# Antibody variants against a PIN domain-containing protein

The target was a PIN domain-containing protein from Pseudomonadota: MLAVDTNVVVRIVANDDPEQSPRAVALFERERIFLTKTVLLETEWVLRFSYKLSRETVVCALRKVIGLQQVEVETIGVVAKALDWHEQGMDFADALHLAGSTKAIEFATFDEKLIKLAQRLQAKGIVAV

The starting antibody Fv, numbered sequentially along each chain, was: VH: QVQLQESGPGLVKPSQTLSLTCSFSGFSPSNRNDDFGWIRQPSGKGLEWLAHILLVGLKYYNPSLKSRLTISKDTSKNQVSLKITSVTAADTAVYFCAHSDFFSYDFDYWGQGTLVTVSS VL: DIQMTQSTSSLSASVGDRVTITCRASQSISYGVNWYQQKPGKAVKLLIYYTSRLQSGVPSRFSGSGSGTDYTLTISSLQQEDFATYFCQQSYSNPYTFGQGTKLEIK

Structure prediction before any mutation:
């Protein structure tokens, strides 16, 4: 099993480098691939900021990558829930933090917009600091 | 105009390999995210997704059929192919190819379909 | 695997009727339901993607809604050309499964 960094994932999704993208594809075809939550988080940011892709487009791309038969994701249940909330308007970092807080009763934040959105989505107990 | 055209043998004998080809045209040269899938429909039944190939060449297979399926793409010919080994009467269906953008969840363009009959 | 169930296989209606076609997922999914129209001798047509977004060129009388396990396609005023078979499809996780279809027939 091989862990890969963000740039390897970006080469797959963007398919924008005629040398590196085929090499990333070949790697995914011959290896079992492990993706950490932080690589997925950084991939979302790169696609949103550097590639100017919409939230919906990035969620679709990330779901397709994590759905590959050879791909194993760190805590897939957390990532899947975070992608669901991200699709519905929650920032992906916030979604990962909230979904990953499995041992906590409540999640505390200064972010009033996050509190309202999490309550609307019936997410975990969330409180203002 | 986006166009997809399936081509297949029409009739295949049991235990043989079914080979299908999809020719595609009309996609923008600047669109580098053309993905393709194969879907089938047995007579009087619903749609069954079979396989999907990404523009980059990575592949997805329906787990119930994956041991018999091979999807491939020839970009120089604008073709996507599907092979199904060891066919039986249960593989008799209309076979569709369909386009998907990597950044969407949908099959936005479909071919007309090609009938394949597996005669025993 | 996520199963998509269209409990009604055939539905009769008249031109001008409001028609609702339902689809149920075997587990909760988010906005990954698509709707397709199939007519004999024609290519399958995407109507609705992301549960509620109208594909370009599709009449505004078509709409989609739903969340969790329950999804619907609505035709607000049925037209002659709308008599067809309608399929839902989830694209939330592999394998990307279809409902068995609902055939909309002239009453």
């Amino acid at each position: 099993m091989l862990a890969v960094d963000t740039n390897v994932v970006v080469r797959i999704v963007a398919n924008d480098d005629p040398e590196q993208s085929p090499r990333a594809v070949a790697l995914f075809e011959r290896e079992r691939i492990f993706l950490t939550k932080t690589v997925l988080l950084e991939t979302e940011w790169v696609l949103r900021f550097s590639y100017k892709l919409s939230r919906e487009t990035v969620v679709c791309a990330l779901r397709k990558v994590i759905g590959l038969q050879q791909v194993e994701v760190e805590t897939i249940g957390v990532v899947a829930k975070a992608l669901d909330w991200h699709e519905q308007g929650m920032d992906f970092a916030d979604a990962l933090h909230l979904a990953g807080s499995t041992k906590a009763i409540e999640f505390a934040t200064f972010d009033e917009k996050l509190i309202k959105l999490a309550q609307r989505l019936q997410a975990k107990g969330i409180v203002a600091v | 105009q986006v166009q997809l055209q399936e081509s297949g043998p029409g009739l295949v004998k049991p235990s043989q390999t079914l080979s299908l080809t999809c020719s595609f045209s009309g996609f923008s040269p600047s669109n580098r995210n053309d993905d393709f899938g194969w879907i089938r429909q047995p007579s009087g039944k619903g749609l069954e997704w079979l396989a999907h190939i990404l523009l980059v060449g990575l592949k997805y297979y329906n787990p119930s059929l994956k041991s018999r399926l091979t999807i491939s793409k020839d970009t120089s010919k604008n073709q996507v192919s599907l092979k199904i080994t060891s066919v039986t009467a249960a593989d008799t269906a209309v076979y569709f190819c369909a386009h998907s953008d990597f950044f969407s969840y949908d099959f936005d363009y479909w071919g007309q379909g090609t009938l394949v009959t597996v005669s025993s | 695997d996520i199963q998509m169930t269209q409990s009604t296989s055939s539905l009769s209606a008249s031109v001008g009727d409001r028609v609702t076609i339902t689809c149920r997922a075997s587990q909760s999914i988010s906005y990954g339901v698509n709707w397709y129209q199939q007519k004999p001798g024609k290519a399958v047509k995407l109507l609705i993607y992301y549960t509620s977004r109208l594909q370009s060129g599709v009449p505004s009388r078509f709409s989609g809604s739903g969340s969790g396990t329950d999804y619907t396609l609505t035709i607000s005023s049925l037209q002659q050309e709308d008599f067809a078979t309608y399929f839902c499809q989830q694209s939330y996780s592999n394998p990307y499964t279809f409902g068995q279809g609902t055939k909309l027939e002239i009453k």

Every structure and every effect of a mutation described here was predicted by computation, and none was measured.

1. The first trial was H:p.Asp101Gln, in CDR-H3 (H: and L: mark the antibody's heavy and light chains, and target residues have no prefix). The backbone of H:Asp101 hydrogen-bonded to Lys64. The thing to know about this mutation was that it greatly weakened the predicted interaction. No reliable binding arrangement emerged, and the starting design remained the incumbent, the best so far. A backbone bond does not explain a side-chain preference, though the aspartate may have helped shape the loop.

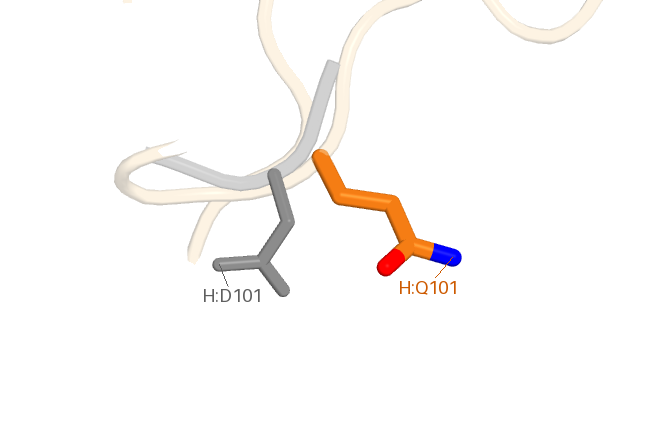
H:p.Asp101Gln, with the old side chain gray and the new one orange; target residues, blue in other close-ups, were too distant to draw. Dashes in these pictures mark polar contacts in a single prediction; the discussion ignores those that don't recur across predictions.

2. Next came H:p.Tyr60Trp, in CDR-H2. The tyrosine hydrogen-bonded to the backbone of Lys64 and lay against Lys64 and Leu68. Following this mutation, the modelled complex was far less stable, and the antibody could not be placed with confidence. The larger indole ring may have been too bulky for this spot.

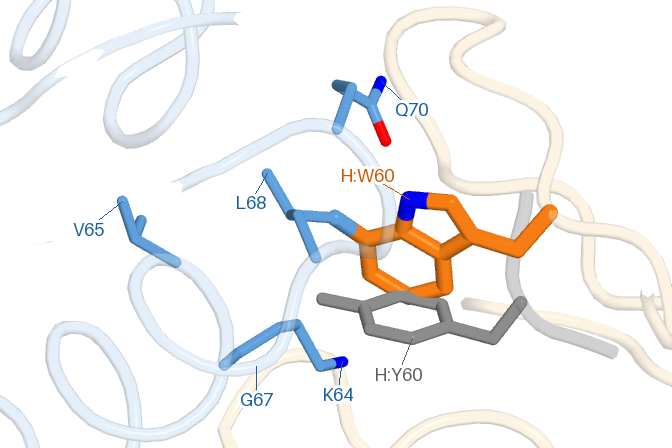
H:p.Tyr60Trp beside target residues Lys64, Gly67 and Leu68.

3. L:p.Tyr50Arg replaced a CDR-L2 tyrosine that rested against Glu56. In the prediction, the change seemed to hurt badly, leaving no trustworthy contacts to inspect. Arginine beside glutamate looks attractive on paper, but a flexible charged chain was perhaps a poor substitute for a flat ring, especially as L:Arg53 already paired with that glutamate.

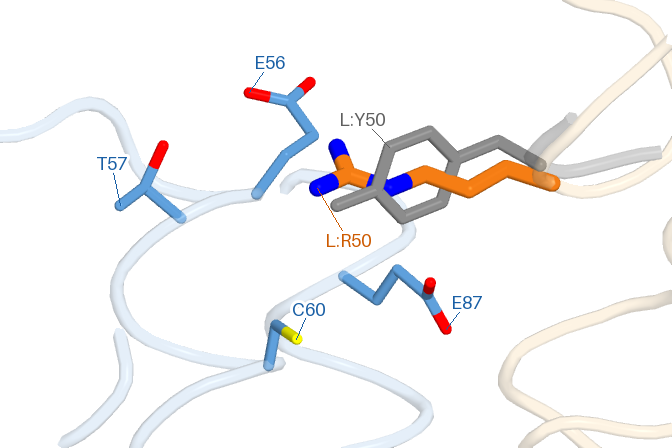
L:p.Tyr50Arg, overlaid on the incumbent's pose, with Glu56, Thr57, Cys60 and Glu87.

4. In the same loop, L:p.Arg53Lys altered the residue that formed a salt bridge with Glu56. The variant was predicted to bind far less avidly than the incumbent, and its position on the target was uncertain. Since lysine kept the positive charge, the reach or hydrogen-bonding geometry of arginine's guanidinium group probably mattered.

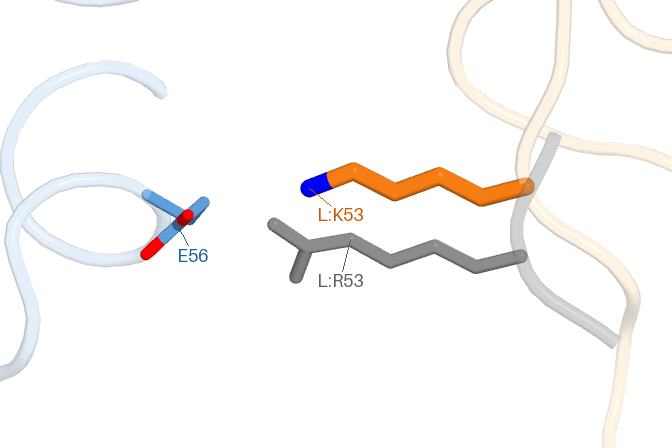
L:p.Arg53Lys with the target's Glu56.

5. H:p.Asp101Asn/L:p.Tyr92Thr changed both CDR3 loops. H:Asp101 had its backbone bond to Lys64, while L:Tyr92 lay against Arg63 and hydrogen-bonded to Asp84. Predicted affinity turned out far lower, with no dependable structure for the complex. Threonine was plausibly too short to do the tyrosine's work, but the heavy chain also lost a charge, so neither mutation could be blamed alone.

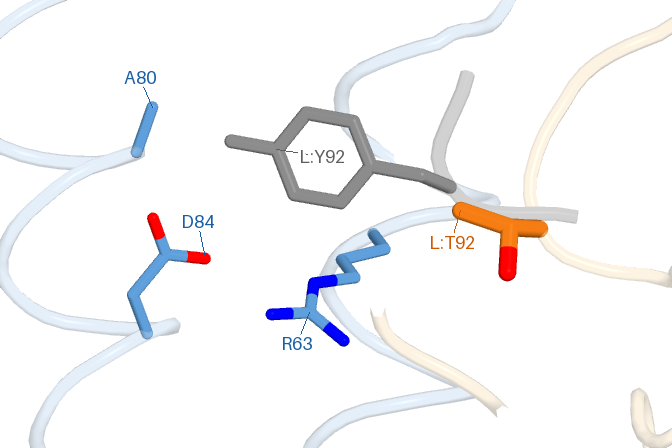
L:p.Tyr92Thr near Arg63, Ala80 and Asp84.

6. H:p.Val56Ile added a single carbon to a CDR-H2 residue nestled against Asn15 and Val25. The point about this mutation was that it sharply weakened the computed interaction. No clear binding mode remained to show why, although the fit may have been too snug for even a little extra volume.

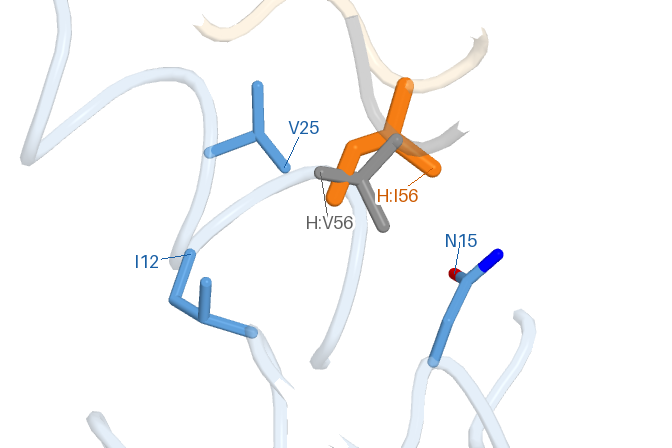
H:p.Val56Ile among Ile12, Asn15 and Val25.

7. H:p.Arg32Tyr/H:p.Leu58Tyr put tyrosines into CDR-H1 and CDR-H2. H:Arg32 only grazed Asn15, whereas H:Leu58 sat in a hydrophobic patch formed by Ile12, Val25, Phe28 and Leu68. Following the pair, the predicted complex was much less stable and its geometry unresolved. A bigger ring with a polar tip might have suited that patch poorly, but the trial did not separate the two mutations.

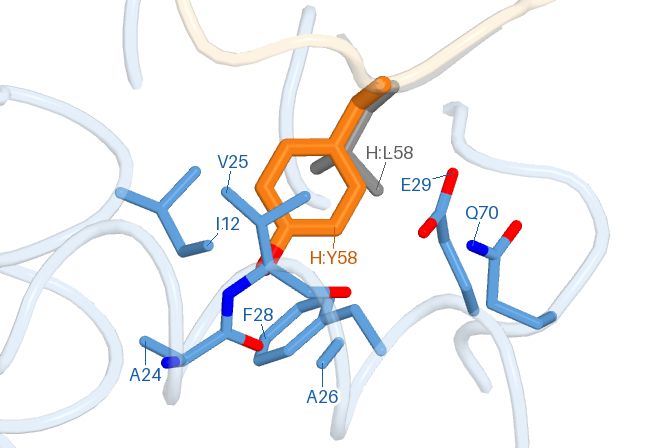
H:p.Leu58Tyr, overlaid on the incumbent's pose, with Ile12, Val25, Phe28 and Glu29.

8. H:p.Tyr105Gln replaced a CDR-H3 tyrosine that leaned on Cys60 and hydrogen-bonded to its backbone. The change seemed to do next to nothing to predicted binding, and the incumbent stayed. The glutamine lay against Lys64 instead, which may have offset the lost contacts. An aromatic ring was apparently not essential here.

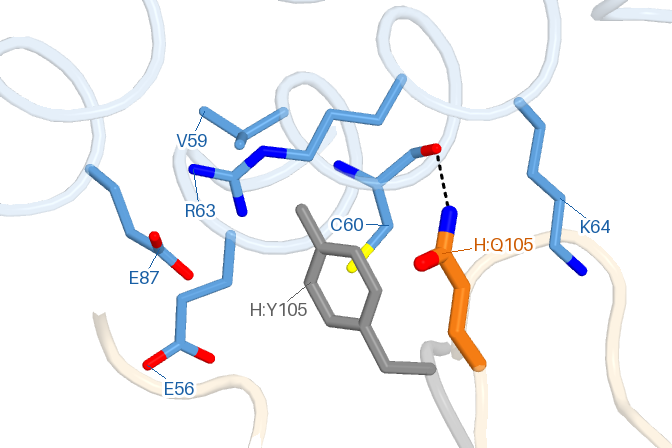
H:p.Tyr105Gln beside Cys60, Arg63 and Lys64.

9. Also in CDR-H3, H:p.Phe102Ser removed a ring that fitted against Val13, Ala61 and Lys64. This residue's backbone bonded to Lys64 as well. The variant was expected to bind much less avidly than the incumbent, and it had no convincing placement on the target. A small polar serine presumably could not cover the nonpolar surface that phenylalanine had buried.

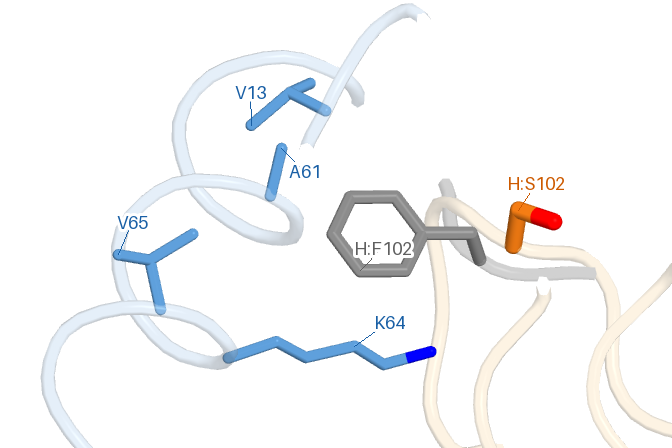
H:p.Phe102Ser, overlaid on the incumbent's pose, with Val13, Ala61, Lys64 and Val65.

10. H:p.Gly57His gave a side chain to a CDR-H2 position that only brushed Glu29. Computed affinity turned out much lower, and the structure was too uncertain to reveal a cause. Glycine allows backbone angles that other residues resist, so the loop may have needed it to turn, or there may have been no room for a ring.

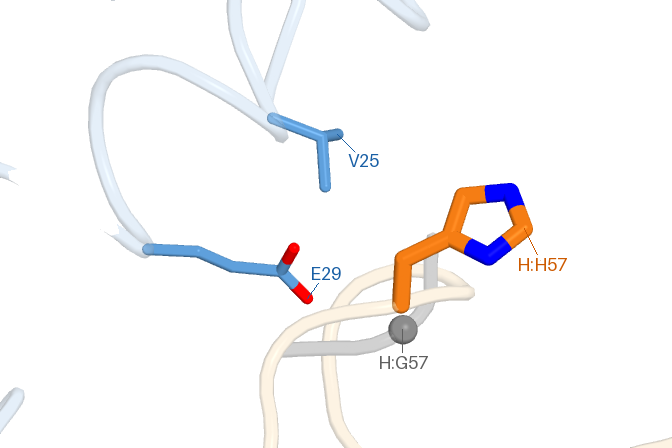
H:p.Gly57His near Val25 and Glu29.

11. H:p.Phe102Asp put an acid in place of the ring that contacted Val13, Ala61 and Lys64. What stood out about this mutation was that it severely weakened the predicted interaction. No credible pose appeared, despite the opposite charge of Lys64 nearby. Together with the serine result, this suggested that the position needed hydrophobic bulk.

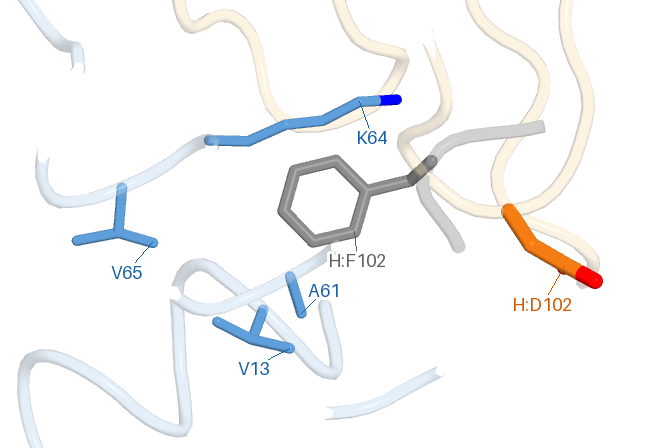
H:p.Phe102Asp, overlaid on the incumbent's pose, with Val13, Ala61, Lys64 and Val65.

12. L:p.Tyr31Asn shortened a CDR-L1 residue that pressed against Glu87. Following this mutation, the modelled complex was far more stable, and the variant became the incumbent. The asparagine still touched Glu87. Elsewhere, L:Asn94 gained a hydrogen bond to the backbone of Gly67, and L:Ser30 lost its bond to Asp84. That exchange hardly explained so large a gain, but a smaller polar residue may have let the light chain settle better against this acidic surface.

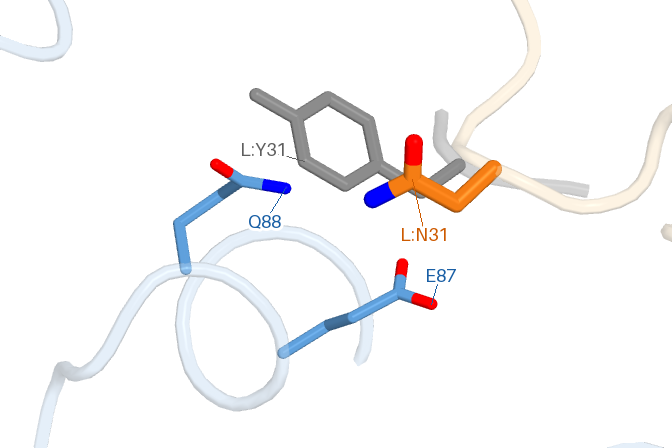
L:p.Tyr31Asn beside Glu87 and Gln88.

13. H:p.Arg32Lys/L:p.Asn94Trp was made on the new incumbent, where H:Arg32 hydrogen-bonded to the backbone of Ala14 and L:Asn94, in CDR-L3, to that of Gly67. The change seemed to help predicted binding, and both mutations were carried forward. Those bonds disappeared: the lysine merely skimmed Asn15 and Asp16, while the tryptophan lay against Gly67. Glycine leaves its backbone accessible to a broad ring, which may have accounted for the gain, though neither mutation was tested alone.

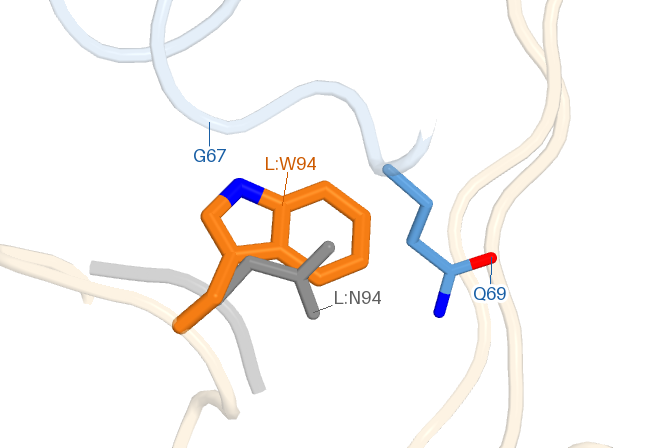
L:p.Asn94Trp with Gly67 and Gln69.

14. H:p.Tyr60Val returned to the CDR-H2 tyrosine, which still bonded to the backbone of Lys64 and touched Lys64 and Leu68. The variant was predicted to bind more avidly than the incumbent and took its place. Valine made only glancing contact with Leu68, so its own contacts did not explain the gain. Considered alongside the tryptophan result, it suggested that less bulk eased crowding, perhaps especially with L:Trp94 now on the same stretch of target.

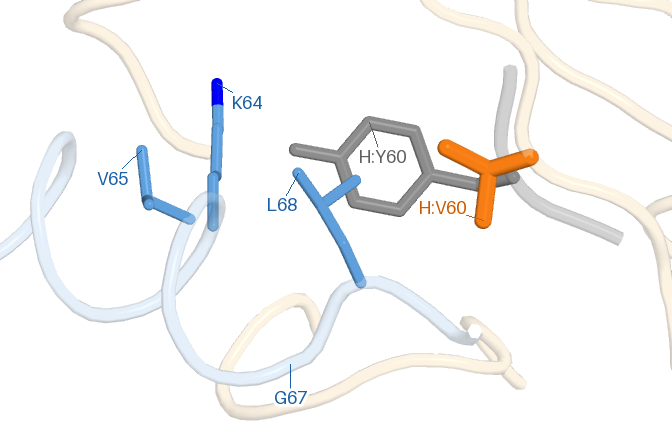
H:p.Tyr60Val beside Lys64, Val65, Gly67 and Leu68.

15. H:p.Tyr105Asn replaced a tyrosine that now hydrogen-bonded to Arg63 in addition to its contacts with Cys60. Predicted affinity turned out lower, and the incumbent was kept. The asparagine hydrogen-bonded to Lys64, H:Asp35 gained a salt bridge to that lysine, H:Val56 met Asn15 and L:Trp94 met Leu68. However, H:Lys32 lost the packing and backbone bond it had by then formed with Asn15, and H:Leu55 left Ile12. Glutamine had been tolerated in the starting design, so asparagine may have been too short to fill the position without shifting the interface.

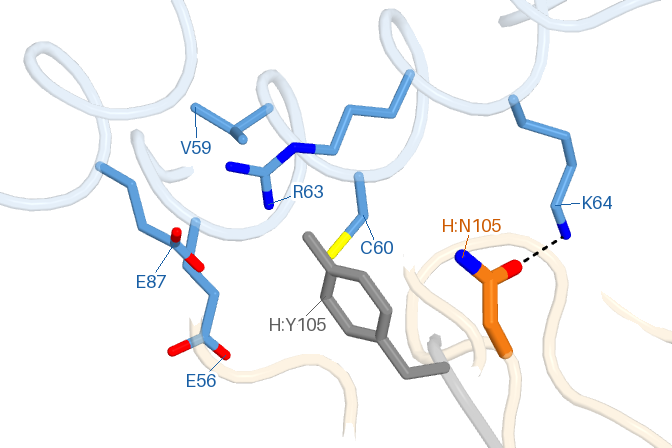
H:p.Tyr105Asn beside Cys60, Arg63 and Lys64.

16. H:p.Leu58Trp enlarged the CDR-H2 leucine, which at this stage rested on Val25 and Phe28. Following this mutation, the computed complex was less stable, and the leucine was retained. Tryptophan touched those same residues and also Ile12, Val65 and Leu68, but the backbone of H:Lys59 lost its hydrogen bond to Glu29. The ring may have won its wider contact by pushing the neighbouring backbone out of place.

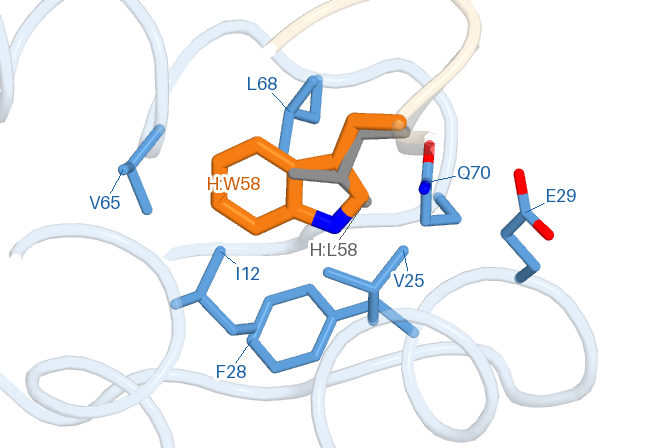
H:p.Leu58Trp among Ile12, Val25, Phe28, Glu29, Val65 and Leu68.

17. H:p.Phe103Leu changed a CDR-H3 ring that spanned Val13, Leu53, Thr57 and Ala61. The change seemed to hurt predicted binding and was not kept. Leucine reached only Thr57. H:Leu58 traded Phe28 for Glu29 and H:Tyr105 gained a bond to the backbone of Glu56, while H:Lys32 lost its packing against Asn15 and H:Leu55 against Ile12. Hydrophobicity alone was apparently not enough without the breadth of the ring.

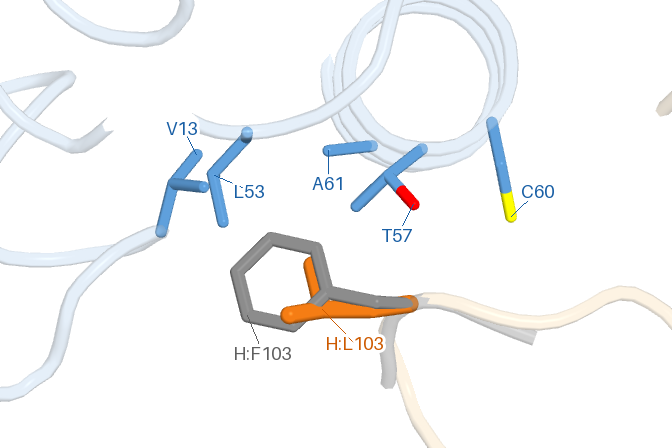
H:p.Phe103Leu with Val13, Leu53, Thr57 and Ala61.

The best design overall came from trial 14. It carried H:p.Arg32Lys/H:p.Tyr60Val/L:p.Tyr31Asn/L:p.Asn94Trp, had a confidently modelled interface and was predicted to bind far better than the start. Its sequence was: VH: QVQLQESGPGLVKPSQTLSLTCSFSGFSPSNKNDDFGWIRQPSGKGLEWLAHILLVGLKVYNPSLKSRLTISKDTSKNQVSLKITSVTAADTAVYFCAHSDFFSYDFDYWGQGTLVTVSS VL: DIQMTQSTSSLSASVGDRVTITCRASQSISNGVNWYQQKPGKAVKLLIYYTSRLQSGVPSRFSGSGSGTDYTLTISSLQQEDFATYFCQQSYSWPYTFGQGTKLEIK

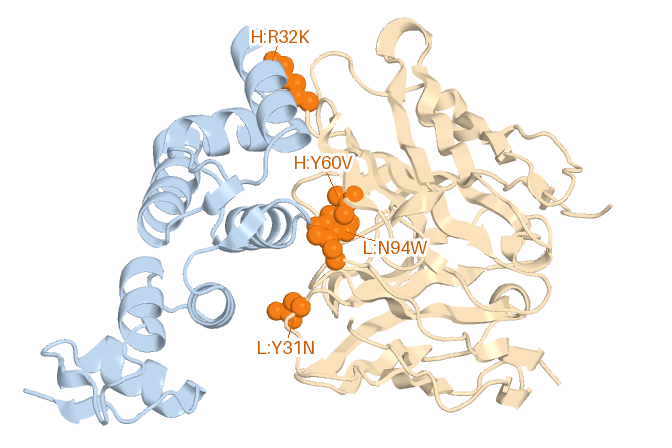
The whole final complex, with the target pale blue, the antibody pale orange and the side chains that differed from the start as orange spheres.

The predictions favored a binder centred on CDR-H3. The aromatic rings of H:Phe102 and H:Phe103 covered the nonpolar surface around Val13 and Ala61, while the backbones of H:Asp101, H:Phe102 and H:Ser104 held Lys64. Aspartate was preferred at H:101, and H:105 appeared to need the reach of tyrosine or glutamine. In CDR-H2, the patch around Ile12, Val25 and Phe28 suited the moderately sized aliphatic side chains of H:Leu55, H:Val56 and H:Leu58, with glycine kept at H:57.

The target's acidic residues were met by charges and hydroxyl groups. H:Lys59 paired with Glu29 and L:Arg53 with Glu56, while L:Tyr92 bonded to Asp84, and L:Ser30 and L:Tyr50 to Glu87. The predictions also favored a compact asparagine at L:31 and valine at H:60. Lysine at H:32 and tryptophan at L:94 were favored as a pair, the latter finally lying against Lys64 and Gly67 and bonding to the backbone of Lys64.

The changes to avoid, on these predictions, were added bulk in CDR-H2, smaller or polar replacements for the CDR-H3 phenylalanines, and substitutions near Glu56 that relied on charge without preserving shape.